Minibinder edits against the Tenacibaculum soleae DUF3168 domain-containing protein

The starting design was a 75-residue minibinder set against the helices and strands of a DUF3168 domain-containing protein from Tenacibaculum soleae. All structures and binding outcomes here were computed, and none was checked by experiment.

Target sequence: MFTEFSTQVNTDLRSVTNLTALLSKGVDGVRPLMAEAEDGDNLVVYRVKNNGLATKDYAQEWQLVVTCWATTYNTAVQIADAVIIGLLEYRKYRFVGGEPQFNEQGQIYTELIFNILK

Starting binder sequence: SPSRVYREIAREAGGRLPEVVRDGRPRLALLRAPSPSGRYVAVTLVDENRRARFFVLDLRDPDDREFYEEIRRAQ

Predicted complex (target, then binder):
């Protein structure tokens, strides 16, 4: 399940042309788990998590977290919108919410949370 | 910080963010790009503490469509 969802997410994100056109490294700007220095300034990092025991009904809940990094607020929003809208068109994800933030170093990032539909 | 994010949102909106009521509370709203299919619209809502959150409206959902129209009318 985890590997299958991670592969699905990788494929789905890399297929969103509106997203990859905004990334410094194109499709290679879609990264699992954590960014590397050579990934450039505009990238997305994704991770899949299971919240099964944390749900009120004890059902298996799979979530996708996409962290969008950019050098400017406007670019960060464009990347976030491309991720949200692009993933929703696949009908495999439900968007839970997101919050744009500046970190202590002044970098802009947006953490987006989706539920993964079976 | 929330205030830095708020200033960027206000600049994006040209200084004008329509106020709408959500769950009995005023929110500032900004409509963002629609999906290619036209079914989804990204929206930013700003609460009374100037915290911004991203949402998406599914225009096939009657409640989401009504909220979308409310934001458009408030512009």

The binder's first helix laid Arg4, Val5 and Glu8 against target Phe102. On its fourth strand, Phe54 lay among target Ala80, Phe95, Gly98, Pro100 and Thr110 and made a backbone hydrogen bond with Gly98, while Arg51 formed a salt bridge with target Glu99. A binder loop followed a target helix, with Arg32 paired to Asp81 and both Ser35 and Ser37 hydrogen-bonded to Glu89. Binder Arg39 and Arg60 sat near the like charge of target Arg91.

Each mutant was made from, and compared with, the best design up to that point, called the template. Edits always refer to the binder.

Mutant 1. The edit p.Ala42Val changed a third-strand alanine that only grazed target Asp81. Judged against the template, it was predicted to confer greatly improved binding, and the mutant became the template. Val42 packed on target Ile84 and Ile85, its branched side chain probably covering a hydrophobic patch beyond alanine's reach. Binder Ala33 also settled on target Asp81, while Tyr40 and the Ser37 backbone gained contacts with target Glu89.

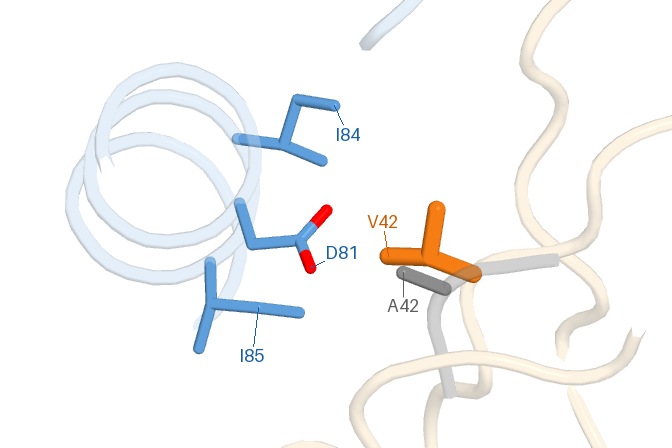
The p.Ala42Val edit beside target Asp81, Ile84 and Ile85, with the old side chain gray, the new one orange and target residues blue. In every panel, a dashed line is a polar contact in that particular model; some don't hold up in repeat predictions, and the text doesn't count them.

Mutant 2. In the first helix, p.Glu8Arg replaced a glutamate lying against target Tyr73 and Phe102. In this variant, the binder's predicted hold was much weaker. No reliable bound arrangement emerged, so the charge reversal and the extra length both remained possible causes.

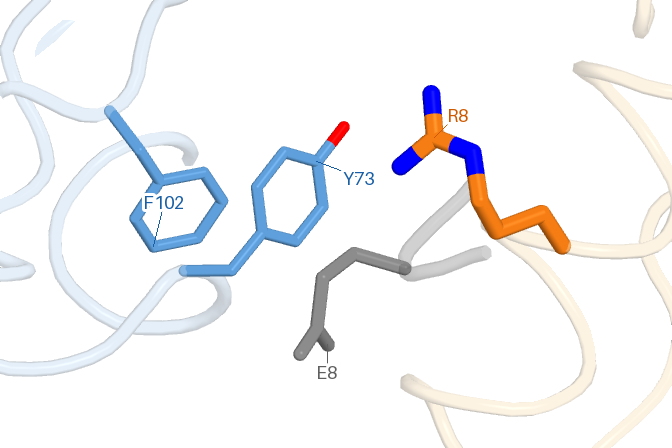
The p.Glu8Arg edit, overlaid on the template's pose, near target Tyr73 and Phe102.

Mutant 3. Loop residue Arg32, which rested on target Val77 and formed a salt bridge with Asp81, was changed by p.Arg32Tyr. Introducing it sharply lowered the predicted affinity. The binder could not be placed with confidence, plausibly because a stiff, neutral ring could not replace a flexible cation beside the aspartate.

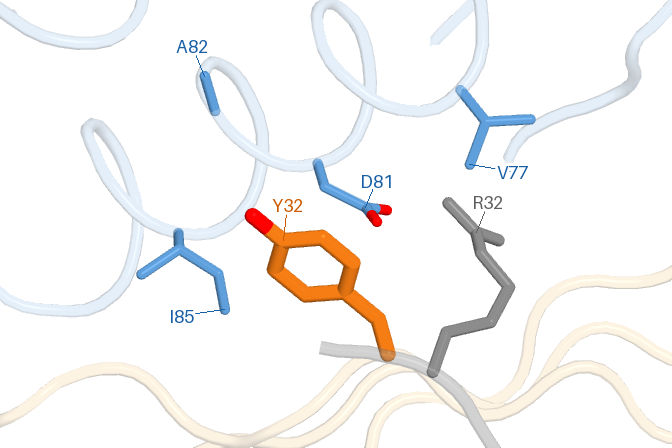
The p.Arg32Tyr edit, overlaid on the template's pose, near target Val77, Asp81 and Ile85.

Mutant 4. The edit p.Ala52Val enlarged a fourth-strand residue that brushed target Gly98, Glu99 and Pro100. With it installed, the design was expected to be a far inferior binder. Val52 packed on Pro100, but binder Phe54 lost its packing on target Gly98, and Ala33 left target Asp81. The added bulk may have wedged the two strands apart.

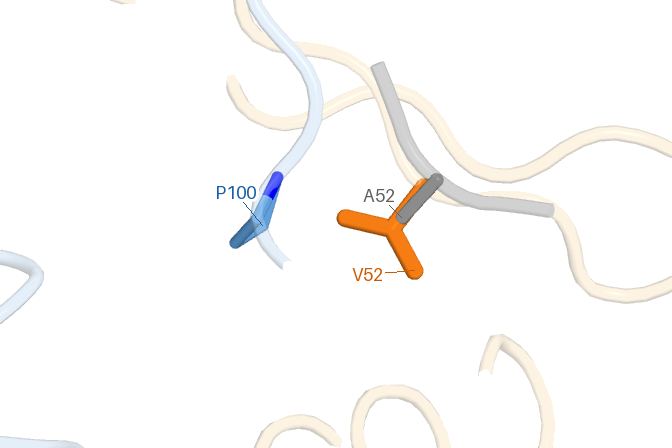
The p.Ala52Val edit beside target Pro100.

Mutant 5. With p.Pro36Ile, the binder gave up a loop proline that leaned on target Glu89 and Tyr90. The edit had an essentially neutral influence on predicted binding, and the template stayed. Ile36 found no lasting partner, and hydrogen bonds from binder Ser35 and the Ser37 backbone to target Glu89 disappeared, although Arg32 gained packing on target Asp81. Those loop contacts therefore seemed dispensable.

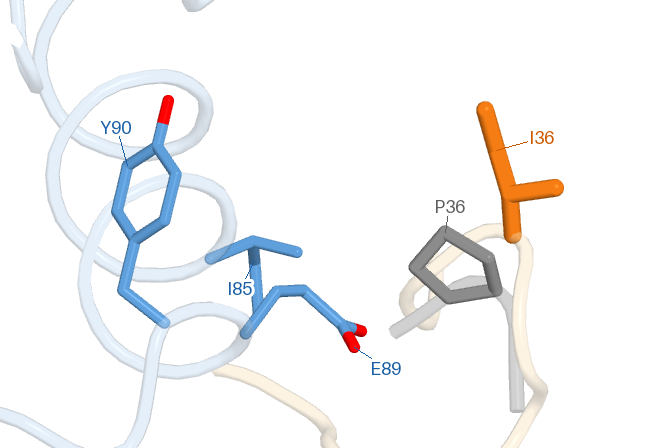
The p.Pro36Ile edit near target Ile85, Glu89 and Tyr90.

Mutant 6. The pair p.Arg4Met/p.Arg53Thr altered a first-helix arginine resting on target Phe102 and a fourth-strand arginine skimming target Gly98 and Glu99. Predicted binding stayed put, and the pair was not kept. Met4 still packed on Phe102, and Thr53 just reached Gly98. Position 4 seemed to serve through its long aliphatic portion, which methionine could supply without a charge.

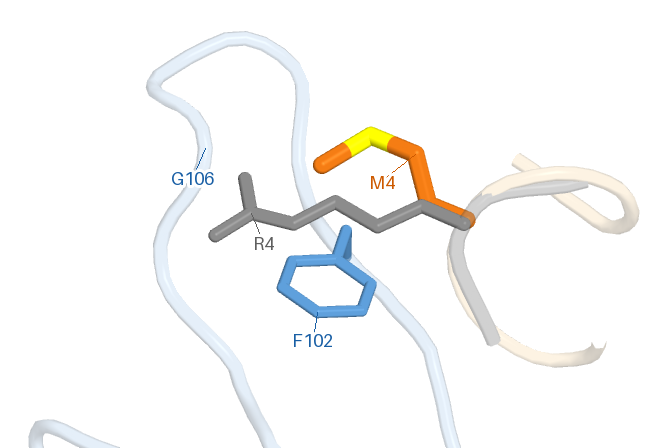
The p.Arg4Met edit near target Phe102 and Gly106.

Mutant 7. In p.Ile9Val/p.Ala33Glu, the residues replaced were a first-helix isoleucine at the fringe of target Tyr73 and a loop alanine packed on target Asp81. Judged against the template, the pair conferred improved predicted binding, and this mutant took over as template. Val9 still only grazed Tyr73, and Glu33 had no stable contact with the target. The contacts did not explain the gain, and neither edit could be credited alone.

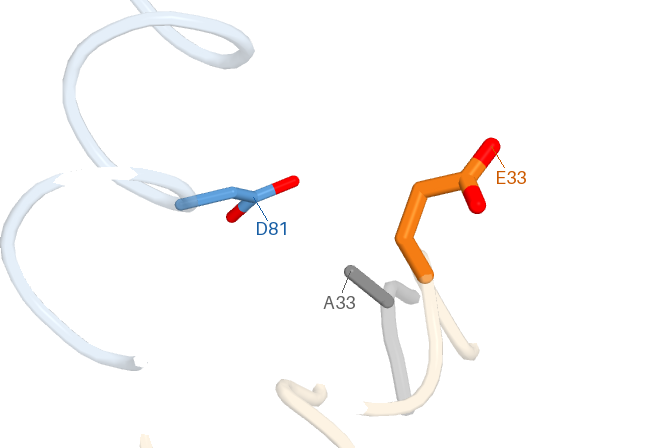
The p.Ala33Glu edit near target Asp81.

Mutant 8. The edit p.Arg11Lys exchanged a first-helix arginine that had no persistent target contact. In this variant, the modelled hold was about the same, so the template stood. Lys11 also stayed clear of the target, and trading one long cation for another probably left the interface undisturbed.

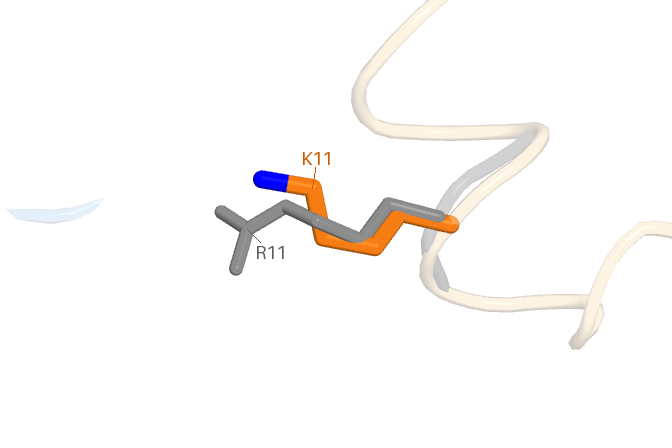
The p.Arg11Lys edit, with no target residue near enough to be drawn.

Mutant 9. First-helix Val5, nestled against target Pro100, Gln101 and Phe102, was changed by p.Val5Glu. Introducing it lowered the predicted affinity substantially. Glu5 kept only Phe102, and new packing by binder Ala52 on target Pro100 and by Phe54 on target Glu99 did not compensate. A carboxylate was probably costly to bury on this largely nonpolar surface.

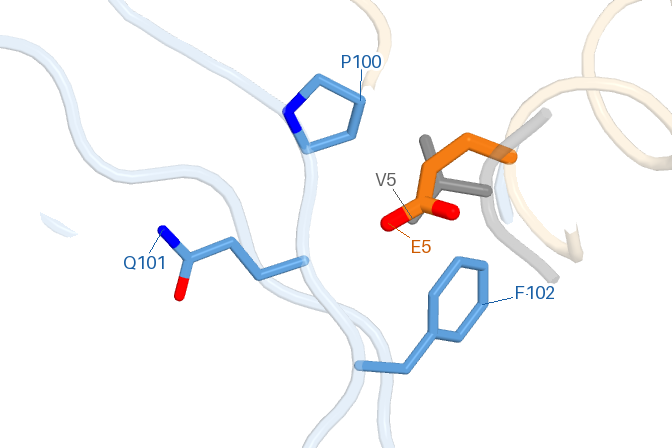
The p.Val5Glu edit beside target Pro100, Gln101 and Phe102.

Mutant 10. The pair p.Val42Glu/p.Arg53Gln replaced the third-strand valine on target Ile84 and Ile85 and the fourth-strand arginine bordering target Gly98 and Glu99. With both installed, the design was predicted to be a much poorer binder. It had no dependable pose. Since position 53 had tolerated threonine in mutant 6, suspicion fell on Glu42, an acid facing two isoleucines and close to target Asp81, though the edits were not separated.

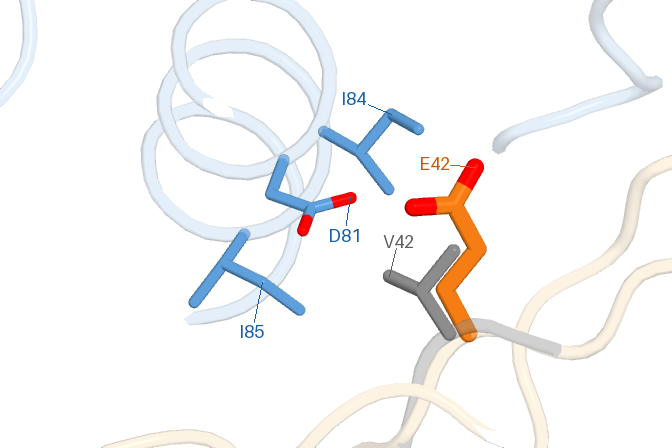
The p.Val42Glu edit, overlaid on the template's pose, near target Asp81, Ile84 and Ile85.

Mutant 11. The edit p.Val5Ile lengthened the first-helix valine that met target Pro100, Gln101 and Phe102. Its influence on computed binding was roughly neutral, and it was not carried forward. Ile5 preserved those contacts and also reached target Tyr73. Taken with the glutamate result, this suggested that nonpolar character mattered here and that extra reach added little.

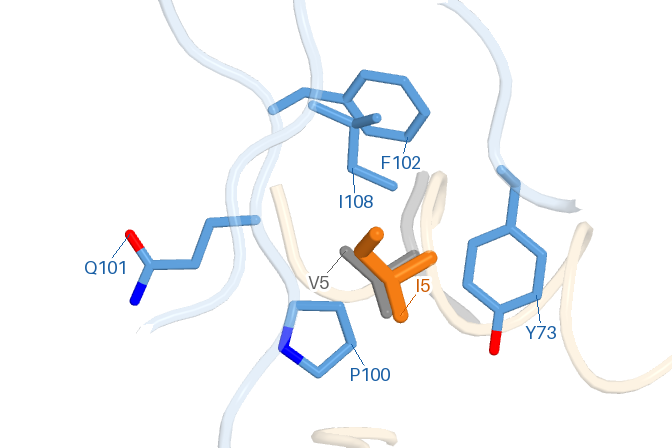
The p.Val5Ile edit among target Tyr73, Pro100, Gln101 and Phe102.

Mutant 12. With p.Glu8Gln, the first-helix glutamate on target Tyr73 and Phe102 became its amide counterpart. Predicted binding went down steeply. Gln8 packed on the same aromatic rings, so the contacts did not account for the loss. Because the two side chains are nearly the same shape, the negative charge looked important, although Glu8 had shown no salt bridge to the target.

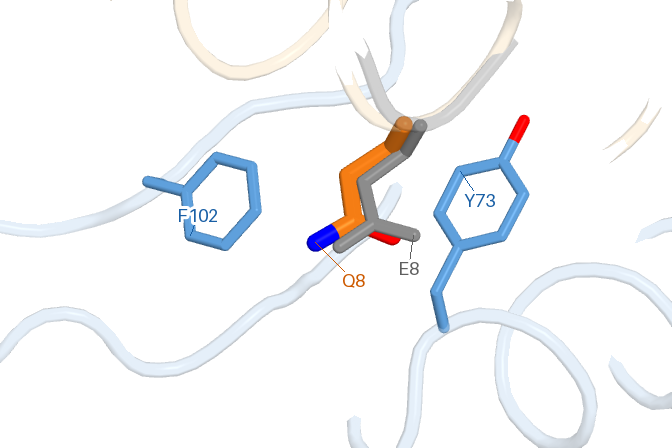
The p.Glu8Gln edit beside target Tyr73 and Phe102.

Mutant 13. The edit p.Glu8Val put a short, branched hydrophobe in place of the same glutamate against target Tyr73 and Phe102. Judged against the template, it conferred greatly diminished predicted binding. Val8 still touched both rings, and binder Ala52 gained packing on target Pro100. As with arginine and glutamine, the missing carboxylate was a plausible cause.

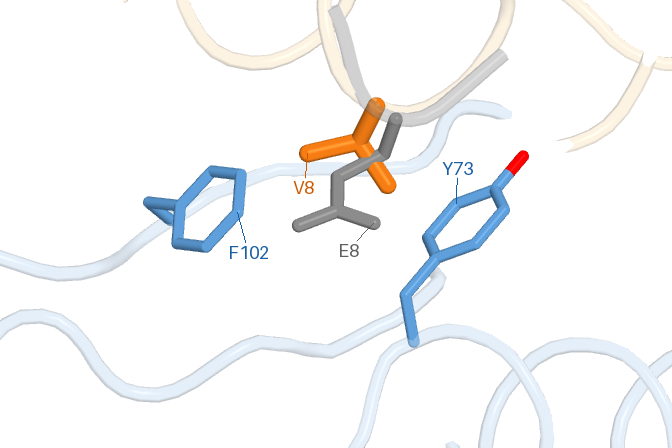
The p.Glu8Val edit beside target Tyr73 and Phe102.

Mutant 14. The pair p.Ser35Thr/p.Tyr40Phe changed a loop serine that touched target Ile85 and hydrogen-bonded to Glu89, and a third-strand tyrosine lying on target Leu88 and Glu89. In this variant, the predicted hold was far weaker. Thr35 kept the serine's contacts and also packed on Glu89, but Phe40 retained only Leu88, and binder Val42 slipped off target Ile85. Either the added methyl or the lost hydroxyl could have unsettled the fit along this helix.

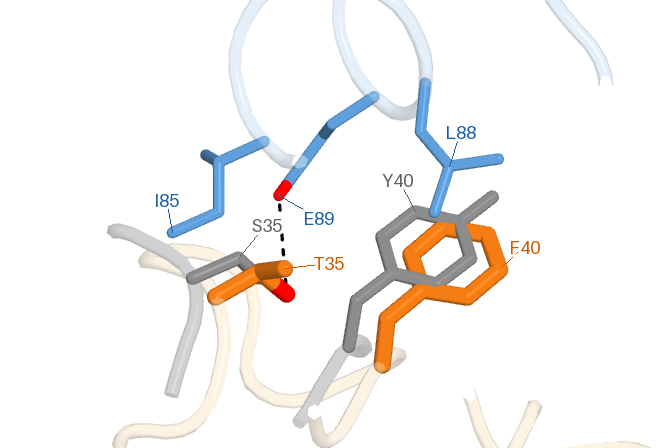
The p.Ser35Thr/p.Tyr40Phe edits beside target Ile85, Leu88 and Glu89.

Mutant 15. In p.Glu8Arg/p.Phe54Leu, the glutamate on target Tyr73 and Phe102 was replaced along with the fourth-strand phenylalanine seated among target Phe95, Gly98, Pro100 and Thr110. Introducing the pair markedly lowered the expected affinity. This time Arg8 was modelled on both rings. Leu54 kept its packing and backbone bond with Gly98 but lost the other partners, suggesting that it underfilled the site. Its share of the loss was uncertain, since p.Glu8Arg alone had already caused a large predicted drop.

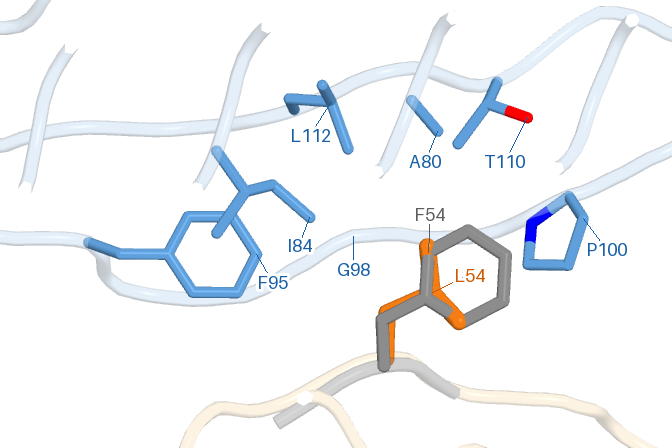
The p.Phe54Leu edit near target Ala80, Phe95, Gly98, Pro100 and Thr110.

Mutant 16. Fourth-strand Val56, in contact with target Leu88 and Phe95, was changed by p.Val56Phe. With it installed, the design was predicted to be a greatly inferior binder. No trustworthy complex was obtained, and the likeliest reading was that the ring had too little room.

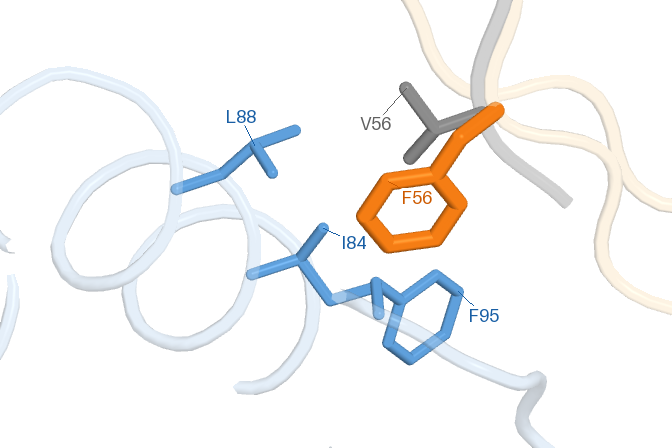
The p.Val56Phe edit, overlaid on the template's pose, near target Ile84, Leu88 and Phe95.

Mutant 17. The pair p.Glu8Leu/p.Val9Glu replaced first-helix neighbors, the glutamate on target Tyr73 and Phe102 and the valine just touching Tyr73. Together they strongly disfavored predicted binding, and the binder's placement became uncertain. The result fitted the other losses of Glu8 and suggested that an acid next door was no substitute, though Glu9 may have done harm of its own.

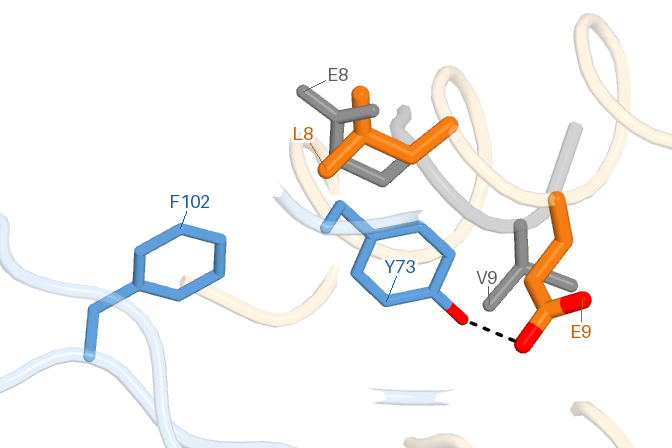
The p.Glu8Leu/p.Val9Glu edits near target Tyr73 and Phe102.

Mutant 18. The edit p.Ser35Ala removed the hydroxyl from the loop serine that touched target Ile85 and hydrogen-bonded to Glu89. Computed binding stayed about level, and the template was retained. Ala35 still packed on Ile85, and binder Val42 gained contact with target Asp81. As in mutant 5, the hydrogen bond appeared to contribute little.

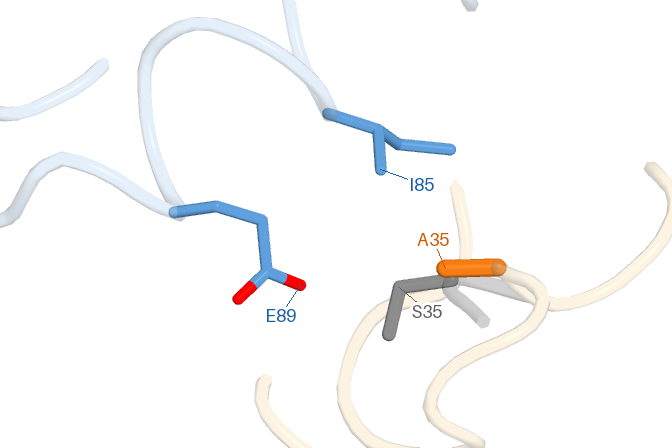
The p.Ser35Ala edit beside target Ile85 and Glu89.

Mutant 19. The edit p.Val56Ala shortened the fourth-strand valine on target Leu88 and Phe95. Judged against the template, it conferred improved predicted binding and was kept. Ala56 only brushed target Ile84, Leu88 and Phe95, but binder Ser1 gained a backbone hydrogen bond with target Phe102, and Val42 packed on target Asp81. Together with the phenylalanine result, this suggested a tight spot where less bulk let the rest of the binder settle.

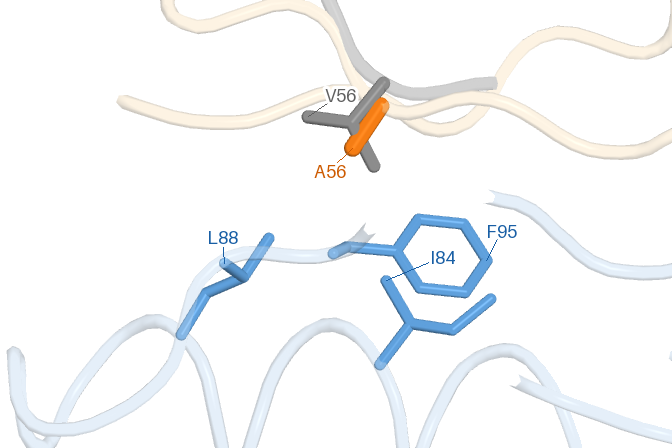
The p.Val56Ala edit near target Ile84, Leu88 and Phe95.

The best design overall was mutant 19, carrying p.Ile9Val/p.Ala33Glu/p.Ala42Val/p.Val56Ala. It was predicted to bind far better than the starting design, with a confidently modelled interface.

Final binder sequence: SPSRVYREVAREAGGRLPEVVRDGRPRLALLREPSPSGRYVVVTLVDENRRARFFALDLRDPDDREFYEEIRRAQ

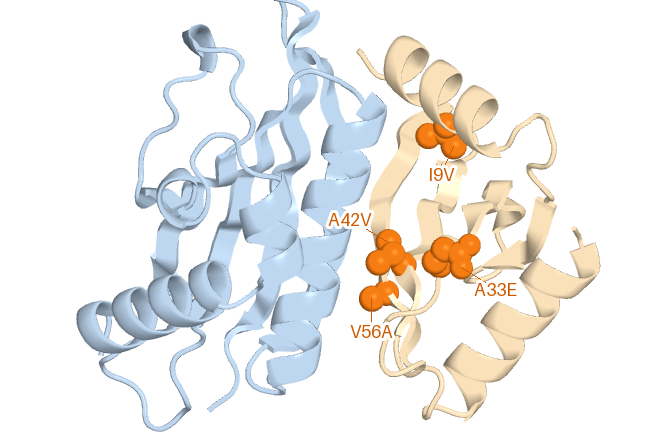
The whole final complex, with the target pale blue, the binder pale orange and the side chains that differ from the start shown as orange spheres.

For this target, the predictions favored compact nonpolar side chains at binder position 42, where valine covered target Ile84 and Ile85, and at position 5, where valine or isoleucine met target Pro100 and Phe102. They favored keeping Glu8 against target Tyr73 and Phe102, and Arg32 paired with target Asp81. Phe54, with its broad packing and backbone bond to target Gly98, and Tyr40 on target Leu88 and Glu89 also looked worth keeping, though neither was edited alone. On either side of Phe54, alanine was preferred at positions 52 and 56. Val9 and Glu33 were supported only as a pair, while positions 4, 11, 35, 36 and 53 tolerated at least one substitution.

The changes to avoid, by these predictions, were replacing Glu8 or Arg32, adding bulk at 52 or 56, and placing an acid at 5 or, probably, at 42.